Designing an antibody against PTS ascorbate transporter subunit IIB

Our target was subunit IIB of the bacterial PTS ascorbate transporter, part of a system that phosphorylates ascorbate during uptake. The site combined an exposed strand edge with neighboring helices and loops, and the binder was an antibody Fv.

Target sequence: MKILTVCGLGMGSSLILKMNVEAVLKQHGIQASVEHMDVSSAASANADVVITNAELVDNLKHLSCPVVVVNNYIDNAEITAALTQAKILPAGEPS

Starting design: VH: DVQLQESGPGLVKPSQSLSLTCSVTGYSMIRRHVGSWIRQFPGNKLEWMGYINPLGLTAFNPSLKSRFSITRDTSKNQFFLKLNSVTTEDTATYYCTRDDNIIHVMAFWGQGTSVTVSS VL: DIQLTQTTSSLSASLGDRVTISCRASQDVDKYLNWYQQKPDGTVKLLIYYTSNLQSGVPSRFTASGSGRDYSLAISNLEQEDIATYFCQQDYGTPETFGGGTKLEIK

Backbone model:
Amino acid sequence: MKILTVCGLGMGSSLILKMNVEAVLKQHGIQASVEHMDVSSAASANADVVITNAELVDNLKHLSCPVVVVNNYIDNAEITAALTQAKILPAGEPS
Amino acid sequence: DVQLQESGPGLVKPSQSLSLTCSVTGYSMIRRHVGSWIRQFPGNKLEWMGYINPLGLTAFNPSLKSRFSITRDTSKNQFFLKLNSVTTEDTATYYCTRDDNIIHVMAFWGQGTSVTVSS
Amino acid sequence: DIQLTQTTSSLSASLGDRVTISCRASQDVDKYLNWYQQKPDGTVKLLIYYTSNLQSGVPSRFTASGSGRDYSLAISNLEQEDIATYFCQQDYGTPETFGGGTKLEIK
């Protein structure tokens, strides 16, 4: 399973989001490959899940995979809630 | 356009198993989306039965306990329900759904298929 | 389980009217409350997601609001095509649950 973190203007921020998504997935026992990418590369990457922010979601809405929106990349509770709402994580862990 | 269609038997005897197929057509690959089953009882009550996500993970309504499963065949772009040990209380119209990939809500619904459990 | 109560099961109104349909949750659902329209032929359509967001292709005369446990759907300038049953649904908790529905008729 391939997950992409996409942050267009923040050069290192998709890497920060990647690291925190990896931590949340590990905490929930989910095995997935998480890679960070710019928006132009993400359109062709054939990912299973894309995680981005509200500013970029319109650039990615044409993707055929789930697109999950996270605005605060260092807030693991927000990341967990967003992944739970998208049904990537099980709903048994309320924030 | 995404289209979902339920198929399967309209009549099942008590104690048997109900099996239904959701066929997804149009520009949509089920391996990338959340698929769900919803049923509507006589009297219009809707019950969420459960879903299967892009990872192949499932979540089920506890009311169905171990009687219920969801599986998928991504090569045929289909997902399935199986409900064991049916009773007349399982008589309902069954819908399959798919989540929207942005809003993560059941935006696409099949037409529904009527199932009667009767001896 | 989170119960959703639609106290009005049937509602009769005239063309051009405005109607409001209520939904009350048994606990706070943190705005994870959606609305669906079921036509008489059984077809189901998402109208509103996350309390107040209008789904693509849904007329702007549909509006919704709420917070905590209390949510509502409003339909302005009723048209014949609005004859349907309206359901609220929560996806805050598992199992996801639906309200009992409100059937709208045009008199």

All structures and binding outcomes here were computed rather than measured. Numbering runs sequentially along each chain, not by an antibody scheme.

At the start, target K87 formed salt bridges with heavy-chain D99 and light-chain E96, while heavy-chain V34 and Y51 lay against it. Heavy-chain N101 and H104 hydrogen-bonded to the target's strand backbone at V67.

The first round paired heavy-chain L55->F with light-chain T94->Y, and predicted affinity rose. The leucine had touched only target M1, whereas phenylalanine also reached D48 and V49. The threonine had grazed target A91, whereas tyrosine lay along A91, G92 and E93. Both rings plausibly covered more surface, and both were kept.

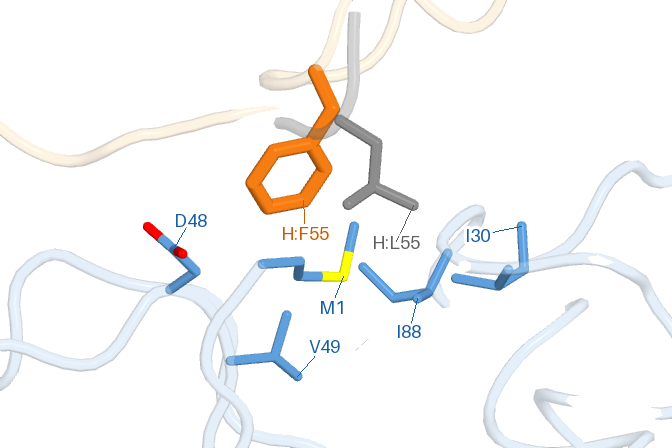
Heavy-chain L55->F is shown with the old side chain gray, the new one orange, and target residues including M1, D48 and V49 blue. The close-ups each come from a single predicted structure, whose polar contacts are dashed; the text counts only contacts that most of the models share.

Round two tried heavy-chain F55->Y and N101->K with light-chain Y32->I, and was far inferior by the score to the best design so far. No reliable pose emerged. The asparagine had hydrogen-bonded to the target backbone at K61, L63 and C65, an arrangement a long lysine might not reproduce.

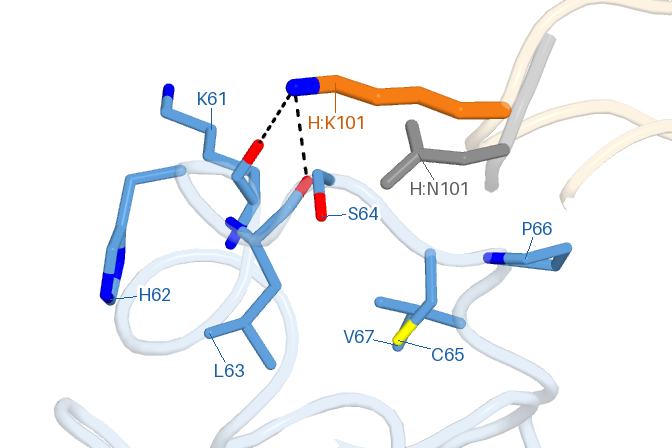
Heavy-chain N101->K appears beside target K61 through V67.

In round three, heavy-chain R31->E, V34->F and Y51->E were predicted to destabilize the complex greatly. The arginine had made no steady contact, but the other two had flanked target K87. Added bulk and charge may have disrupted that pocket, although the new pose was too uncertain to tell.

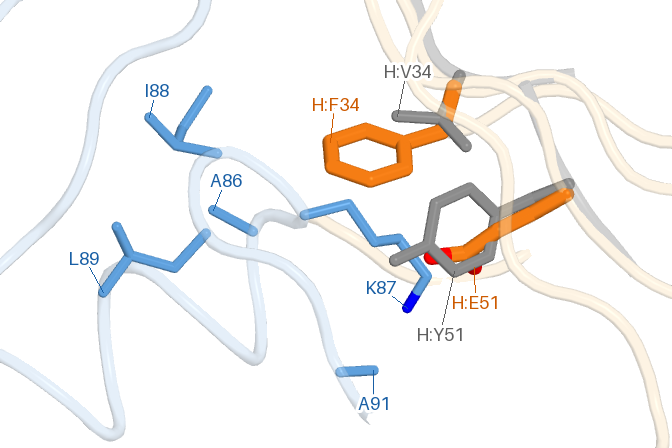
Heavy-chain V34->F and Y51->E are laid onto the earlier pose near target K87 and L89.

Round four combined heavy-chain Y51->D with light-chain Y94->L, and predicted affinity fell sharply. Aspartate kept contact with target K87 and added a salt bridge, while leucine held target A91 but lost G92 and E93. With two acidic partners already, the lysine perhaps gained little from a third.

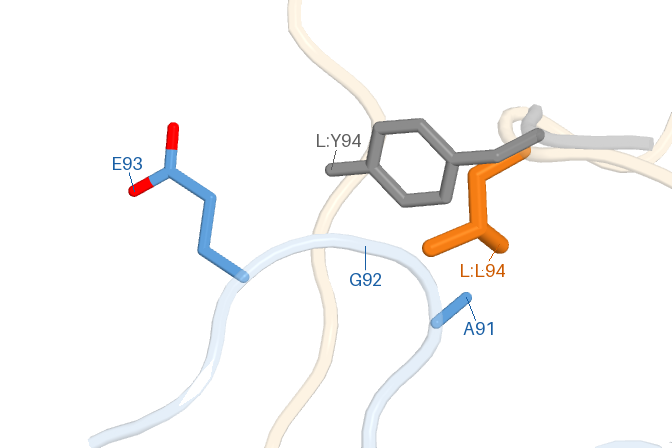
Light-chain Y94->L is drawn with target A91, G92 and E93.

Round five brought heavy-chain A59->Y and N101->D with light-chain D91->N, which together were predicted to stabilize the complex. Tyrosine reached target A91, where alanine had made no steady contact. Heavy-chain D101 kept the bonds to the target backbone at C65 and V67, gave up those at K61 and L63, and rested against C65 and P66. Light-chain position 91 lost its hydrogen bond to target Q85.

The pose also shifted: heavy-chain R31 formed a salt bridge with target D48, and heavy-chain Y51 bonded to the backbone of target L89. No single mutation could be credited, and all three went forward.

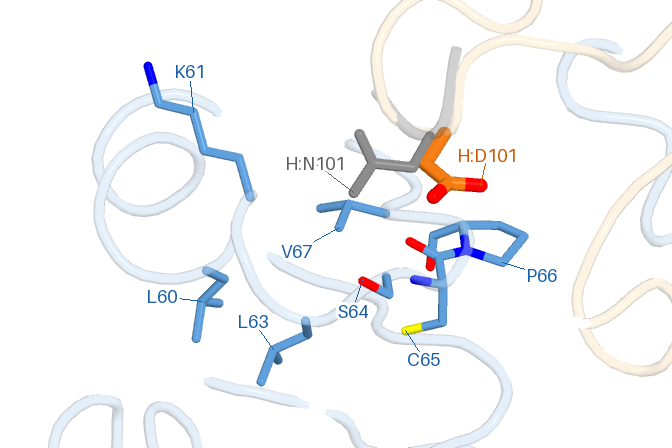
Heavy-chain N101->D is shown near target K61, C65, P66 and V67.

With heavy-chain F55->Y and light-chain E96->D in round six, predicted affinity dropped steeply. The phenylalanine had settled among target M1, I3, I30, A32 and I88; tyrosine lost I3 and A32, perhaps because its hydroxyl suited that greasy patch poorly. Aspartate, one carbon shorter than glutamate, lost the salt bridge to target K87.

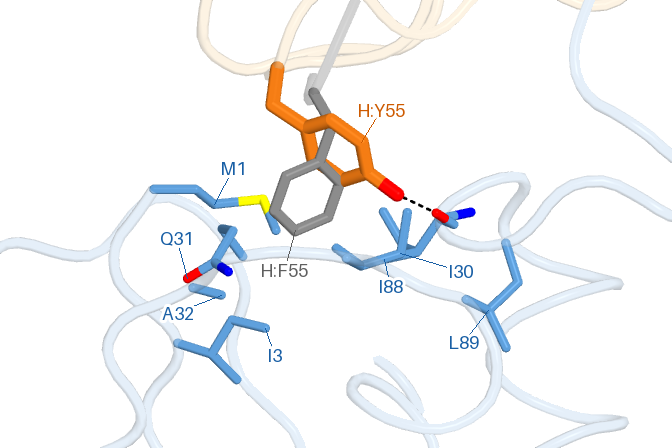
Heavy-chain F55->Y sits among target M1, I3, I30, A32 and I88.

Round seven introduced heavy-chain Y51->W, F55->V and H104->P, and proved much inferior by the score. Without a dependable pose, the reasons remained guesses. Tryptophan lacked the tyrosine's hydroxyl, valine offered the hydrophobic patch less surface, and proline could not donate the hydrogen bond that histidine had made to target V67.

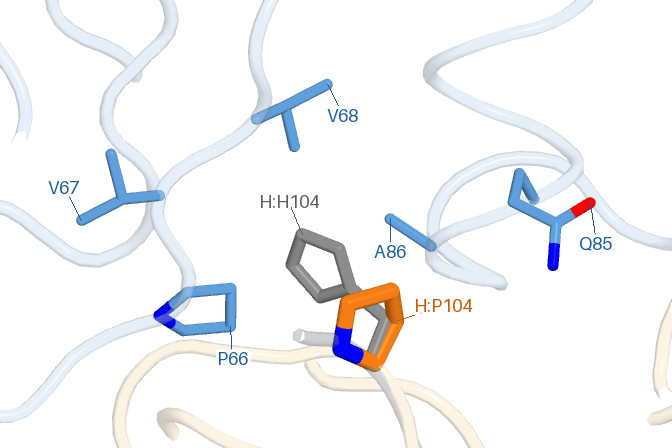
Heavy-chain H104->P is placed on the earlier pose beside target V67 and A86.

Heavy-chain I30->T, P54->Y and H104->Q, in round eight, were predicted to destabilize the complex substantially. Heavy-chain position 30 still had no steady contact, and glutamine preserved the histidine's contacts. Tyrosine traded the proline's contact with target M1 for P66. Nearby, heavy-chain Y51 and N53 lost bonds to the target backbone at L89 and I88, suggesting that the proline had helped shape their loop.

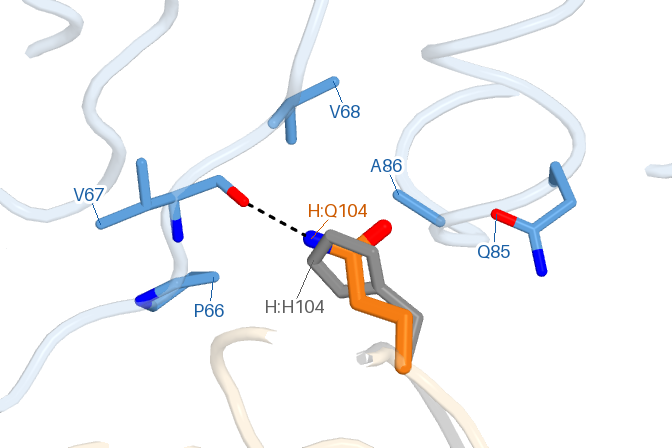
Heavy-chain H104->Q appears with target V67, Q85 and A86.

Round nine tested heavy-chain D101->N and H104->Y, and predicted affinity fell a long way. Both new residues kept the old contacts, and tyrosine added target Q85 and K87, so the local picture did not explain the result. Losses elsewhere, including the bond from heavy-chain Y51 to target L89, may have mattered.

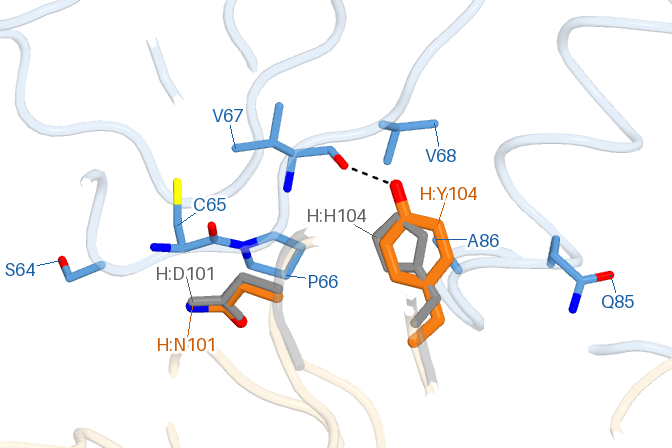
Heavy-chain H104->Y and D101->N are drawn near target C65, V67, Q85 and A86.

In round ten, heavy-chain D101->G and I102->M with light-chain N91->Q gave a design far inferior by the score. Its placement was uncertain. Glycine may have loosened the loop that paired with the target strand, while methionine replaced a branched side chain nestled against target V57, K61 and V67.

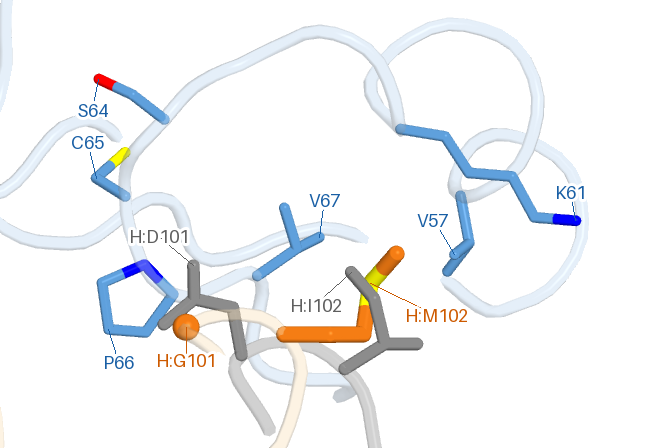
Heavy-chain D101->G and I102->M are shown with target V57, K61, C65 and V67.

Round eleven made heavy-chain R32->N and I102->T with light-chain P95->Y, and was superior by the score. Asparagine gave up the arginine's hydrogen bonds to target N46 and A47 and its salt bridge to D48, leaving only glancing contacts. Threonine kept the isoleucine's partners, and light-chain position 95 made no steady contact before or after.

The benefit may have been indirect, since heavy-chain P54, F55 and L57 gained target P66, V49 and L89, respectively, while shedding other contacts. All three mutations joined the best design so far.

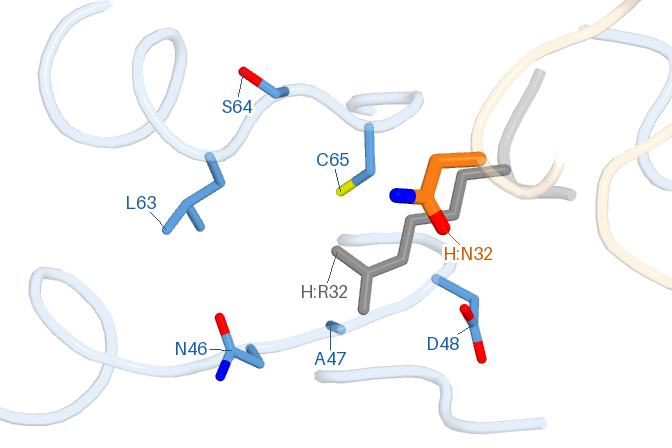
Heavy-chain R32->N appears beside target N46, A47, D48 and C65.

Round twelve paired heavy-chain F55->Y with I103->L, and predicted affinity fell heavily. No trustworthy pose resulted. The isoleucine had only brushed target Q85, whereas the phenylalanine had occupied the hydrophobic patch. That made the hydroxyl a suspect, though it had not been tested alone.

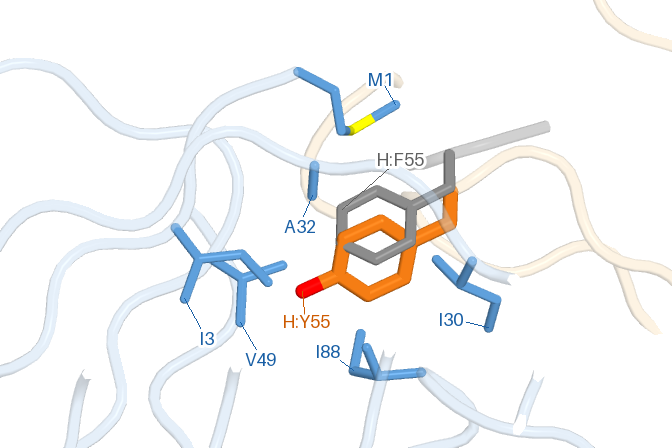
Heavy-chain F55->Y is overlaid on the earlier pose among target M1, I3, I30, V49 and I88.

In round thirteen, heavy-chain L57->I and light-chain E96->K were predicted to destabilize the complex severely. The leucine had touched target L89, P90 and P94, and the glutamate had paired with target K87. Repulsion between lysines seemed a likely cause, but no reliable structure confirmed it.

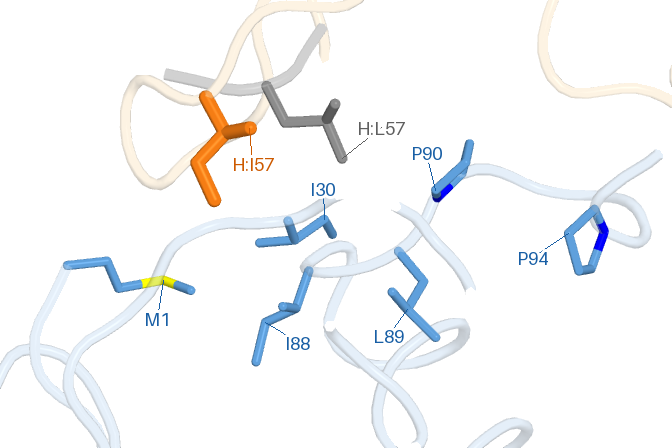
Heavy-chain L57->I is drawn with target L89, P90 and P94.

Round fourteen, heavy-chain Y51->R and F60->S, was greatly inferior by the score. Arginine still lay against target K87, probably an unfavorable pairing of like charges, and lost the bond to target L89. Serine gave up the phenylalanine's contacts with target S95.

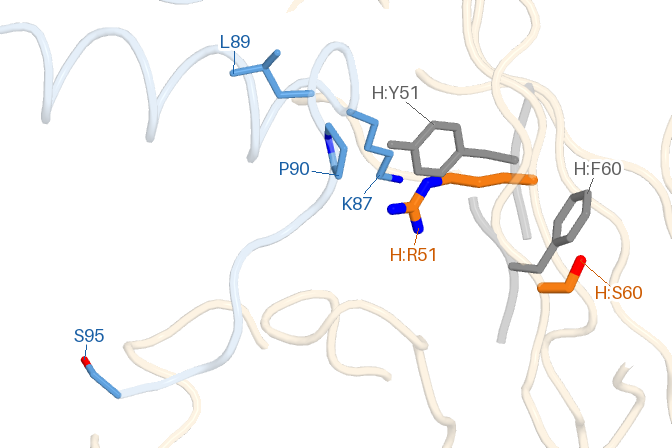
Heavy-chain Y51->R and F60->S appear with target K87, L89, P90 and S95.

Round fifteen tried heavy-chain N32->Y, V34->E and T102->Y, and predicted affinity fell sharply. The antibody could not be placed with confidence. Glutamate may have spoiled the valine's nonpolar contact with target K87, and tyrosine may have been too large for the threonine's place against target V57, K61 and V67.

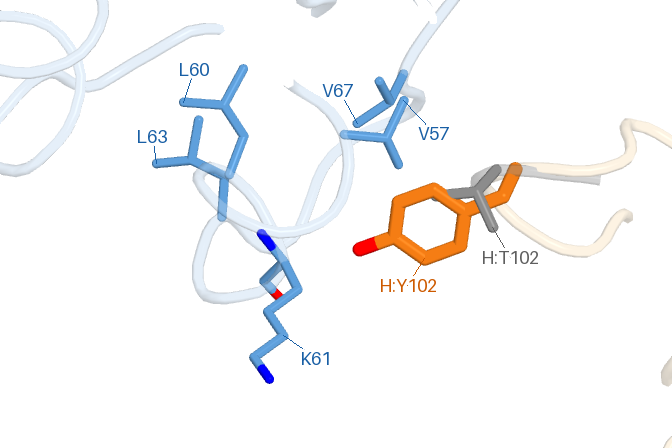
Heavy-chain T102->Y is shown near target V57, K61 and V67.

The overall best was therefore the design from round eleven, far superior to the start by the score. It carried heavy-chain R32->N, L55->F, A59->Y, N101->D and I102->T, with light-chain D91->N, T94->Y and P95->Y.

Final design: VH: DVQLQESGPGLVKPSQSLSLTCSVTGYSMIRNHVGSWIRQFPGNKLEWMGYINPFGLTYFNPSLKSRFSITRDTSKNQFFLKLNSVTTEDTATYYCTRDDDTIHVMAFWGQGTSVTVSS VL: DIQLTQTTSSLSASLGDRVTISCRASQDVDKYLNWYQQKPDGTVKLLIYYTSNLQSGVPSRFTASGSGRDYSLAISNLEQEDIATYFCQQNYGYYETFGGGTKLEIK

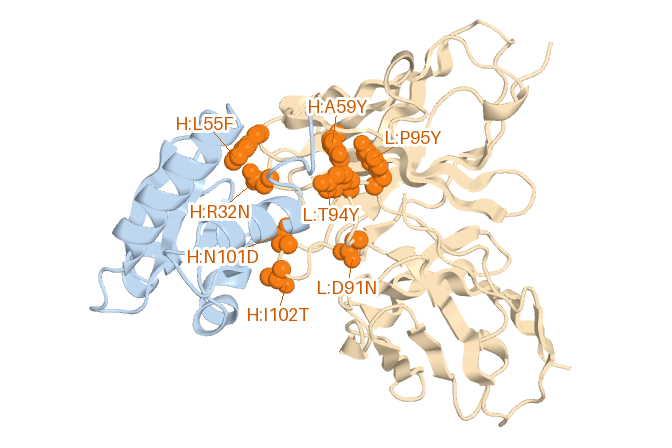
The final complex has the target in pale blue, the binder in pale orange, and side chains changed from the start as orange spheres.

So what did this target want? Mutations always came in groups, so each preference was an inference. Around target K87, the predictions favored acidic heavy-chain D99 and light-chain E96, with heavy-chain V34 and Y51 packed alongside. Along the target strand at V67, they favored hydrogen bonds from heavy-chain D101 and H104 and a compact, branched residue at heavy-chain 102.

On the target's hydrophobic patch, they favored the nonpolar ring of heavy-chain F55, with heavy-chain P54 and L57 nearby. Along its tail, they favored aromatics at heavy-chain 59 and 60 and light-chain 94. They argued against a hydroxyl on the heavy-chain 55 ring, bulky replacements at heavy-chain 34, 54 or 102, a shorter acid at light-chain 96, and positive charge beside target K87.